Scientist: Which surface does this nanobody cover on its target, an HTH arsR-type domain-containing protein?

The target sequence: MSKQELPLVDAGQACCAPLVCAPLTEAEAGELAPLFKAIGDPVRLRLLSLIACHEGGEACVCDLTDAFELTPPTISHHLKVLKQAGLIDSQRRGTWVYYWLNPGVLERLSAVLGPRALVSA

The starting nanobody: EVQLVESGGGVVQPGGSLRLSCAASGFIFSRYSMYWYRQAAGIERELIARITRKGSTFYVDSVKGRFTISRDNSENTMYLQMNSLRAEDTGLYYCAKEGIDEEDDDIILIWGQGTLVTVSS

Co-folded model of the target and the binder:
Amino acid sequence: MSKQELPLVDAGQACCAPLVCAPLTEAEAGELAPLFKAIGDPVRLRLLSLIACHEGGEACVCDLTDAFELTPPTISHHLKVLKQAGLIDSQRRGTWVYYWLNPGVLERLSAVLGPRALVSA
Amino acid sequence: EVQLVESGGGVVQPGGSLRLSCAASGFIFSRYSMYWYRQAAGIERELIARITRKGSTFYVDSVKGRFTISRDNSENTMYLQMNSLRAEDTGLYYCAKEGIDEEDDDIILIWGQGTLVTVSS
Repeated sequence: MSKQELPLVDAGQACCAPLVCAPLTEAEAGELAPLFKAIGDPVRLRLLSLIACHEGGEACVCDLTDAFELTPPTISHHLKVLKQAGLIDSQRRGTWVYYWLNPGVLERLSAVLGPRALVSA
Repeated sequence: EVQLVESGGGVVQPGGSLRLSCAASGFIFSRYSMYWYRQAAGIERELIARITRKGSTFYVDSVKGRFTISRDNSENTMYLQMNSLRAEDTGLYYCAKEGIDEEDDDIILIWGQGTLVTVSS
């Protein structure tokens, strides 16, 4: 094999693996990192799951606070962290506030963590 | 106007029992989760029990098995049955309801004025 300029087209040389896809850029990592920071908490992960699993894709704040043994102000803080990160949005409707996942946000997160072979295809 | 009026506090010997009531008005009682907090001298208020709109209950470990929270939606009243009282149960007992801050949609607690429980040692 390698006649020579040993390093060039050495198909049989098992030294280092080349990149098989494009890694995240600095800018892409900067945009995604706050999303991961916001979900890096057991309460916030459970809140996202509850919101995502409610029929119609929207959860009433009352159903969210009822699911936890935490105080309503504590749940409110966690919801604000998720909303400020862009993971959820909300709207007051009468005496209640309703929450939903922002469209496509879970797809963005899974694309970072998915199998590289599937992503590179 | 939301009003929460606690009653039933008093002086009791260790091992004794008391039943607190929280009479509610100014809102649709059955639509809200309700809470009991207590405050010992020099300490922040602490959650001790919660009952959800659907009747599910929660107790902190220090009162579990001794205190029972309940609600009567037809009378707009929440109760706290306190058995096997100890000196450390002495304090002001507050009822609270879940609410929404009109300015920022934060989930907040709306408080009663409290009822004093004294367990003489």

Colleague: It spans helices, strands and adjoining loops, where acidic and basic residues accompany hydrophobic ones. The structures and all effects on binding come from computation, not experiment. Numbering runs sequentially along each chain, without an antibody scheme.

Scientist: In the binder's CDR3, Glu98 hydrogen-bonds to target Thr65 near acidic Asp66, and Asp105 forms a salt bridge with target Arg92. What about Glu98 to Met with Asp105 to Gly?

Colleague: The mutant ranks about level with the parent sequence, our best design so far, which changes only when outranked. Met98 lies against target Cys62, Thr65, Pro72 and Trp96. Gly105 loses the bridge, but binder Glu102 takes it over, perhaps compensating.

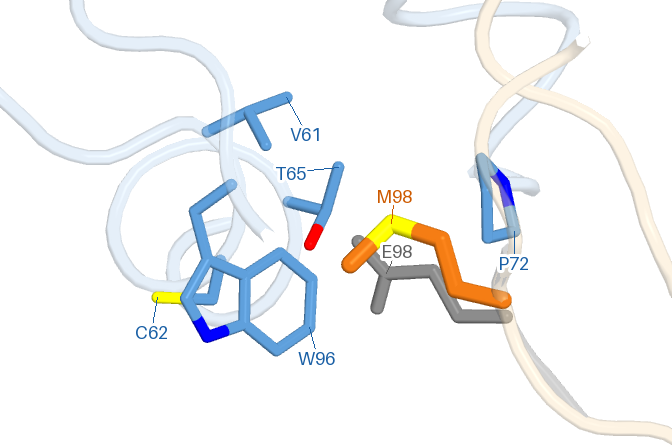
Glu98 to Met, with the old side chain gray, the new orange, and target Val61, Cys62, Thr65, Pro72 and Trp96 blue. Dashes in these pictures mark polar contacts in a single prediction; some don't hold up in repeat predictions, and the text doesn't count them.

Scientist: And Thr52 to Lys with Asp106 to Tyr? The originals touch target Asp66 and pair with target Lys80, respectively.

Colleague: That ranks far lower. No reliable binding arrangement emerges, so crowding and a lost charge pair are only possible causes.

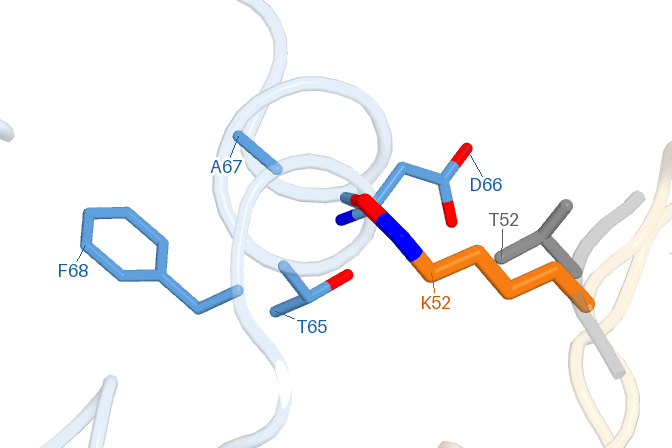
Thr52 to Lys near target Thr65, Asp66 and Phe68.

Scientist: Binder Ile107 rests on target Val61, Thr65, Pro72 and Ser76, while its neighbour has no stable contact. What of Ile107 to Arg with Ile108 to Leu?

Colleague: It also ranks far lower, with its placement uncertain. Arginine's charge may suit that largely nonpolar patch poorly.

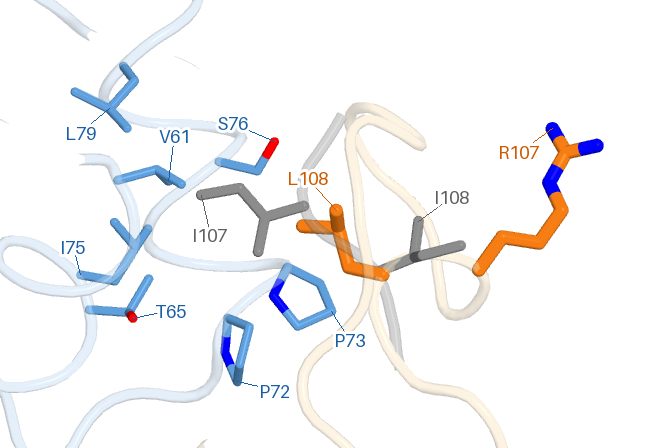
Ile107 to Arg and Ile108 to Leu, overlaid on the parent pose near target Val61, Pro72 and Ser76.

Scientist: How about Thr52 to Ser, beside target Asp66, with Ile100 to Phe, where isoleucine meets target Arg92 and Val97?

Colleague: The pair ranks lower. Ser52 only grazes target Asp66, and Phe100 trades target Arg92 for Val61 and Trp96. Either loss could matter.

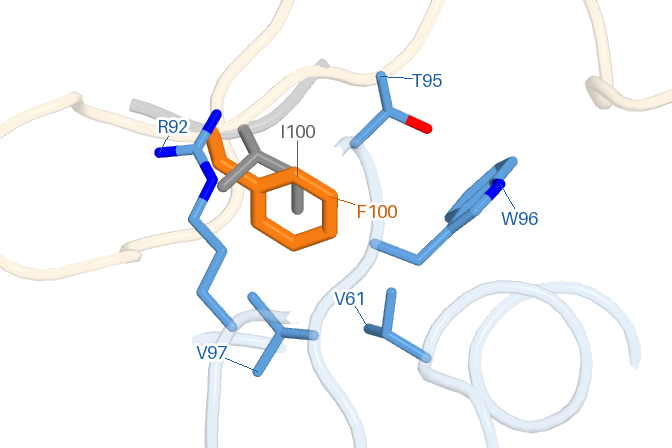
Ile100 to Phe among target Val61, Arg92, Trp96 and Val97.

Scientist: In CDR2, Arg53 bridges to target Asp63 and Asp66. Suppose Arg53 to Tyr accompanies Ile107 to His, on the target's Pro72 patch?

Colleague: The ranking hardly moves. Tyr53 hydrogen-bonds to target Asp63, while His107 keeps most of the packing and bonds to target Thr65, possibly offsetting the lost bridges.

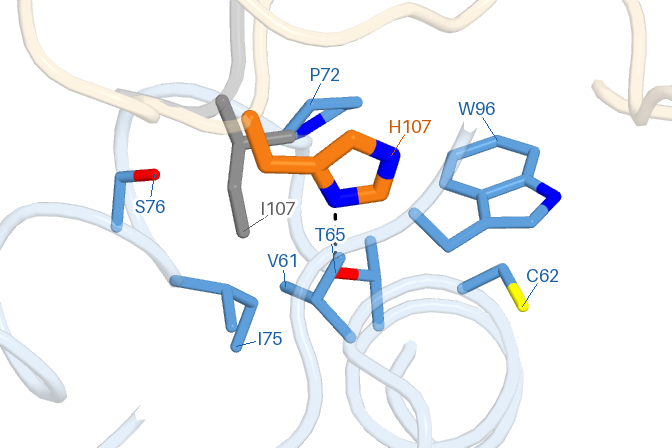
Ile107 to His near target Val61, Thr65, Pro72 and Ser76.

Scientist: CDR1's Arg31 just brushes target Trp96. What about Arg31 to Leu with Asp106 to Thr, replacing the partner of target Lys80?

Colleague: This mutant ranks lower. Leu31 stays peripheral and Thr106 only skims target Ser76, so the missing salt bridge is the likelier cause.

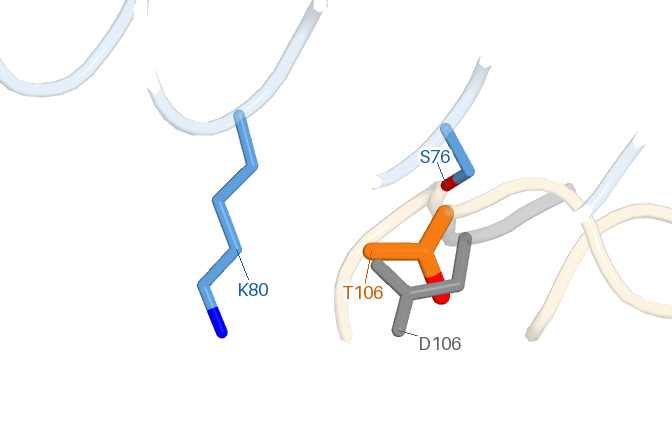
Asp106 to Thr beside target Ser76 and Lys80.

Scientist: Binder Arg50 hydrogen-bonds to the backbone of target Phe68, and Glu98 to target Thr65. What follows Arg50 to Asn with Glu98 to Trp?

Colleague: The two designs rank roughly alike. Asn50 loses steady contact, while Trp98 spreads across target Val61, Cys62, Thr65, Pro72 and Trp96. Added packing may balance the lost bonds.

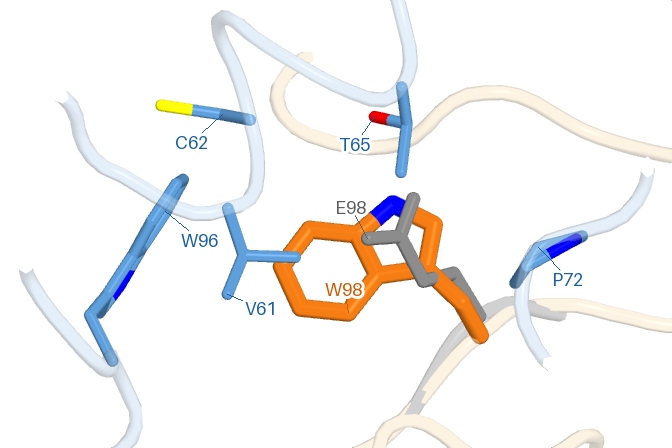
Glu98 to Trp among target Val61, Cys62, Thr65, Pro72 and Trp96.

Scientist: And Glu98 to Met again, by target Thr65, with Asp101 to Pro, where aspartate scarcely reaches target Arg92?

Colleague: It ranks higher and becomes the parent sequence. Met98 contacts target Thr65, Pro72 and Trp96. Binder Ile100 and Pro101 gain backbone hydrogen bonds to target Arg92, though binder Asp105 loses its bridge. Proline may steady the loop while methionine relieves repulsion from target Asp66, but neither effect is isolated.

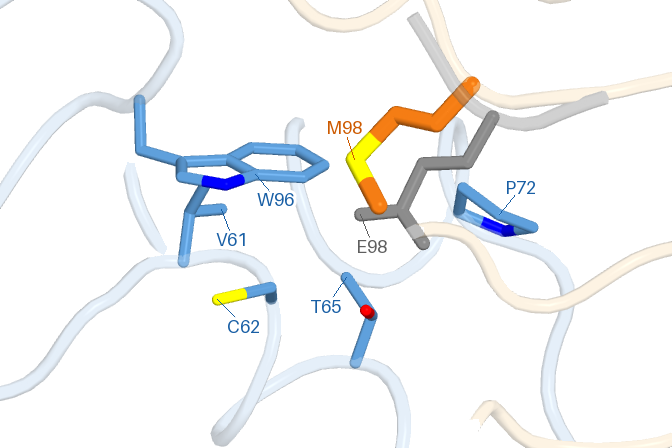
Glu98 to Met near target Thr65, Pro72 and Trp96.

Scientist: Binder Tyr32 leans on target Trp96, and Arg53 pairs with target Asp63 and Asp66. What about Tyr32 to Ile with Arg53 to His?

Colleague: Together they rank lower. Ile32 still meets target Trp96, but His53 offers only a hydrogen bond to target Asp66. Lost charge pairing or the missing tyrosine ring could be responsible, although an earlier mutant tolerates losing those bridges.

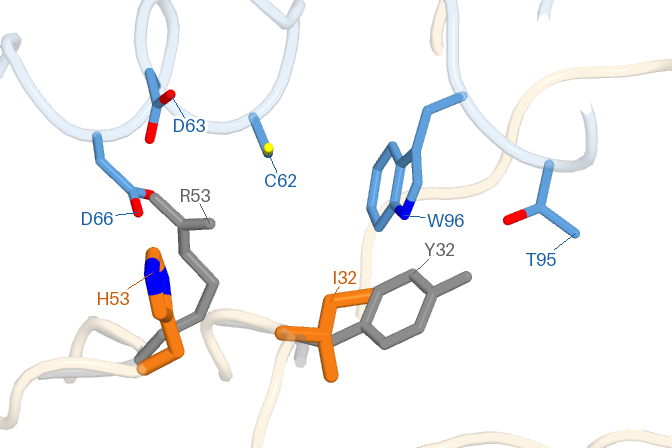
Arg53 to His and Tyr32 to Ile near target Asp63, Asp66 and Trp96.

Scientist: Consider Met98 to Ile with Asp104 to Thr. Methionine touches target Thr65, Pro72 and Trp96; aspartate grazes target Arg92.

Colleague: The rank is essentially unchanged. Ile98 loses target Trp96 and Thr104 remains marginal, while framework Tyr37 gains target Thr71, perhaps an even exchange.

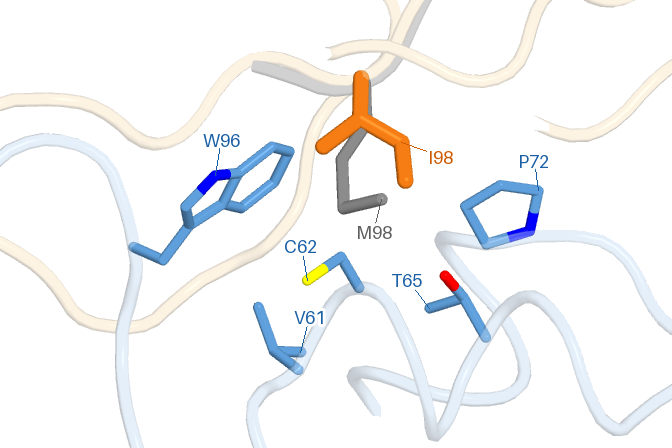
Met98 to Ile near target Thr65, Pro72 and Trp96.

Scientist: What about Asp106 to Trp with Ile107 to Thr, at the bridge to target Lys80 and the packing against target Val61, Pro72 and Ser76?

Colleague: That mutant ranks far lower and cannot be placed with confidence. Giving up a charge pair and isoleucine's nonpolar surface together is a plausible reason.

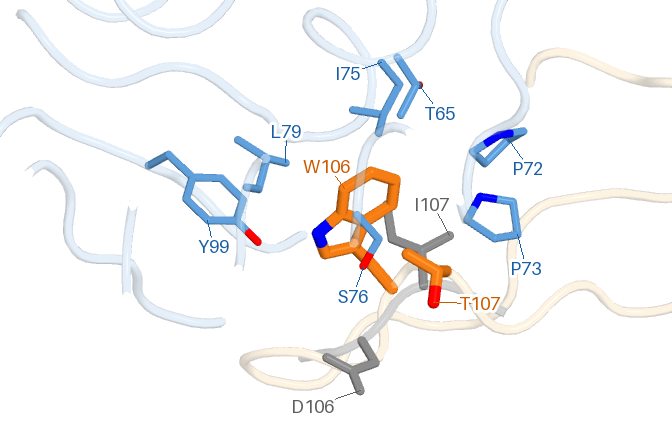
Asp106 to Trp and Ile107 to Thr, overlaid on the parent pose near target Pro72, Ser76 and Tyr99.

Scientist: Binder Arg31 only brushes target Trp96, and Lys54 in CDR2 has no lasting contact. What about Arg31 to Asp with Lys54 to Tyr?

Colleague: It ranks about the same. Asp31 remains at the fringe and Tyr54 finds no stable partner, which probably explains the tolerance, even though binder Ile100 loses its packing against target Arg92.

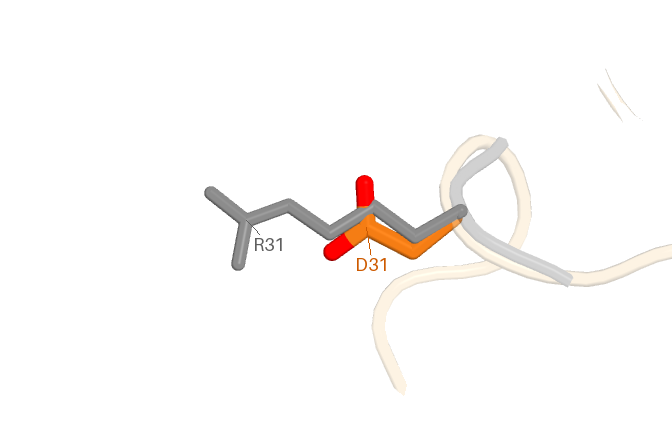
Arg31 to Asp, with no target residue near enough to be drawn.

Scientist: Binder Asp104 still grazes target Arg92, and Asp105 rests against target Val97. How does Asp104 to Thr fare with Asp105 to Glu?

Colleague: It ranks higher, and both replacements join the parent sequence. Thr104 makes a backbone hydrogen bond to target Arg92. Glu105 keeps its packing, bridges to target Lys83 and hydrogen-bonds to target Ser90. Glutamate's extra reach probably helps, though threonine may contribute.

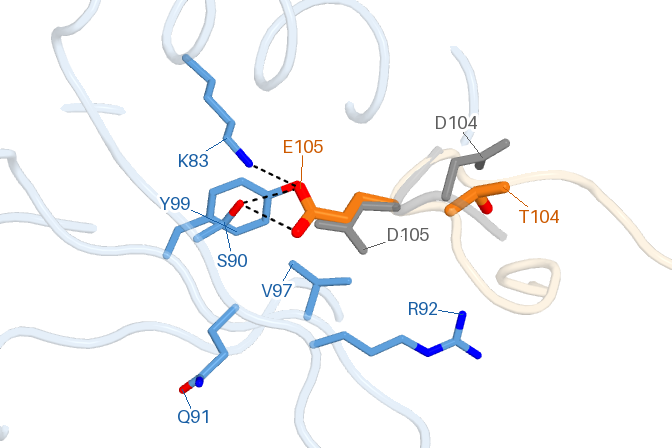
Asp105 to Glu and Asp104 to Thr near target Lys83, Ser90, Arg92 and Val97.

Scientist: Binder Ile100 now lies against target Arg92, Trp96 and Val97, and Ile107 against target Val61, Pro72 and Ser76. What of Ile100 to Trp with Ile107 to Phe?

Colleague: The pair ranks far lower. Trp100 adds target Val61 and Phe107 adds target Thr65, Ile75 and Leu79, yet binder positions 100 and 104 lose their backbone bonds to target Arg92. The bulky rings may distort the loop, costing more than the extra packing returns.

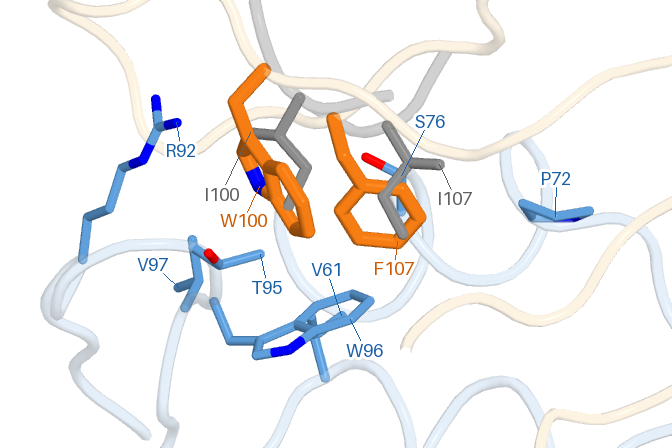
Ile107 to Phe and Ile100 to Trp among target Val61, Pro72, Ser76, Arg92 and Trp96.

Scientist: In CDR2, Phe58 rests on target Glu69. How about Phe58 to Leu with Arg31 to Asp, at the edge of target Trp96?

Colleague: The rank holds roughly steady. Leu58 keeps the contact and Asp31 stays marginal, suggesting that position 58 can do without a ring.

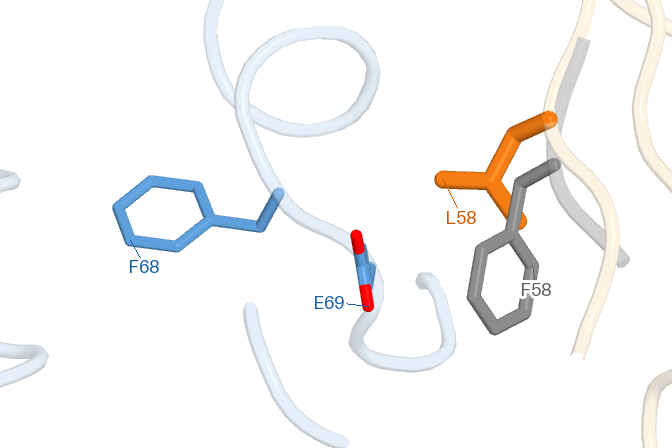
Phe58 to Leu beside target Phe68 and Glu69.

Scientist: CDR1's Tyr35 touches target Pro72, while binder Glu105 engages target Lys83, Ser90 and Val97. What follows Tyr35 to Leu with Glu105 to Tyr?

Colleague: This one ranks lower. Leu35 still meets target Pro72. Tyr105 lies along target Ser90, Gln91, Arg92 and Val97 and bonds to that arginine's backbone, but gives up the salt bridge and the serine hydrogen bond. Those losses or the smaller side chain at 35 could account for it.

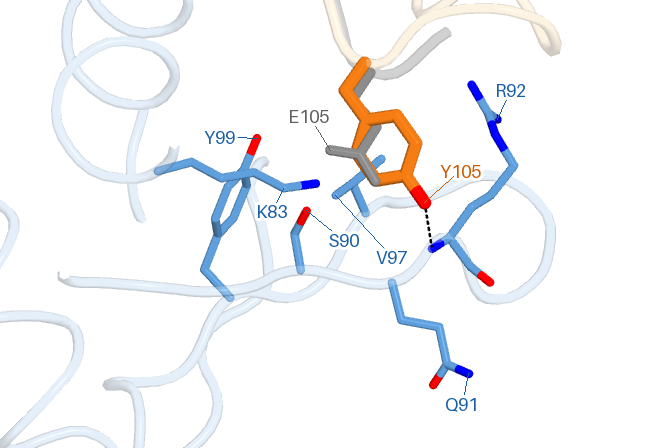
Glu105 to Tyr near target Lys83, Ser90, Gln91, Arg92 and Val97.

Scientist: And Arg31 to Asp with Gly99 to His? Arginine skims target Trp96, and the CDR3 glycine has no consistent contact.

Colleague: The mutant ranks higher, so both replacements are kept. Asp31 remains marginal, His99 has no stable partner, and binder Ile107 loses target Val61. The contacts do not explain the gain.

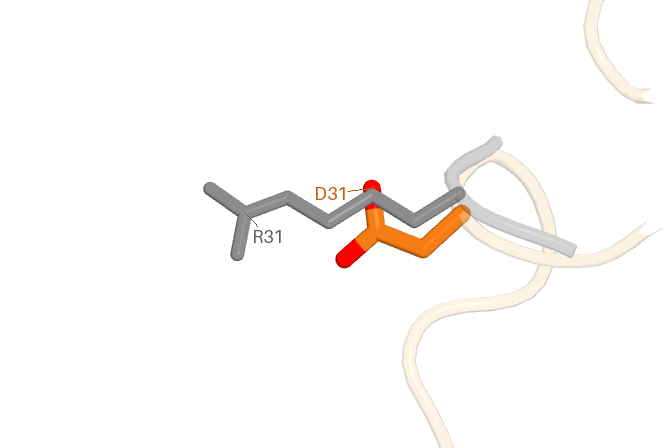
Arg31 to Asp, with no target residue close enough to appear.

Scientist: Which design is best overall?

Colleague: That last one, which ranks far higher than the start and has a confidently predicted interface. It carries Arg31 to Asp, Glu98 to Met, Gly99 to His, Asp101 to Pro, Asp104 to Thr and Asp105 to Glu.

Its sequence: EVQLVESGGGVVQPGGSLRLSCAASGFIFSDYSMYWYRQAAGIERELIARITRKGSTFYVDSVKGRFTISRDNSENTMYLQMNSLRAEDTGLYYCAKMHIPEETEDIILIWGQGTLVTVSS

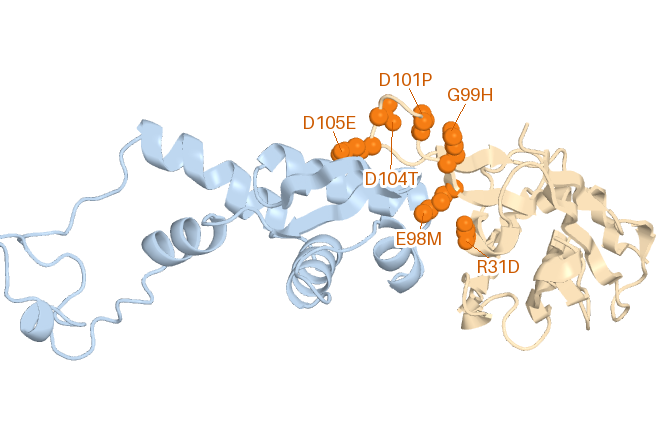
The final complex, with the target pale blue, the binder pale orange and the side chains that differ from the start as orange spheres.

Scientist: So what does this target want from a binder?

Colleague: The predictions favor a CDR3 with moderately sized nonpolar side chains: Met98 against target Thr65, Pro72 and Trp96, Ile100 against target Arg92 and Val97, and Ile107 against target Pro72 and Ser76. They also favor a loop whose backbone bonds to target Arg92 at positions 100, 101 and 104, with acidic Glu105 and Asp106 meeting target Lys83 and Lys80. Elsewhere, the best design keeps Tyr32 and Tyr35 on target Trp96 and Pro72, Thr52 beside target Asp66, and basic Arg53 facing target Asp63 and Asp66.

Since replacements come in pairs, individual blame is tentative. Still, the predictions advise against large rings at 100 or 106, arginine, threonine or phenylalanine at 107, and giving up either salt bridge to the target's lysines.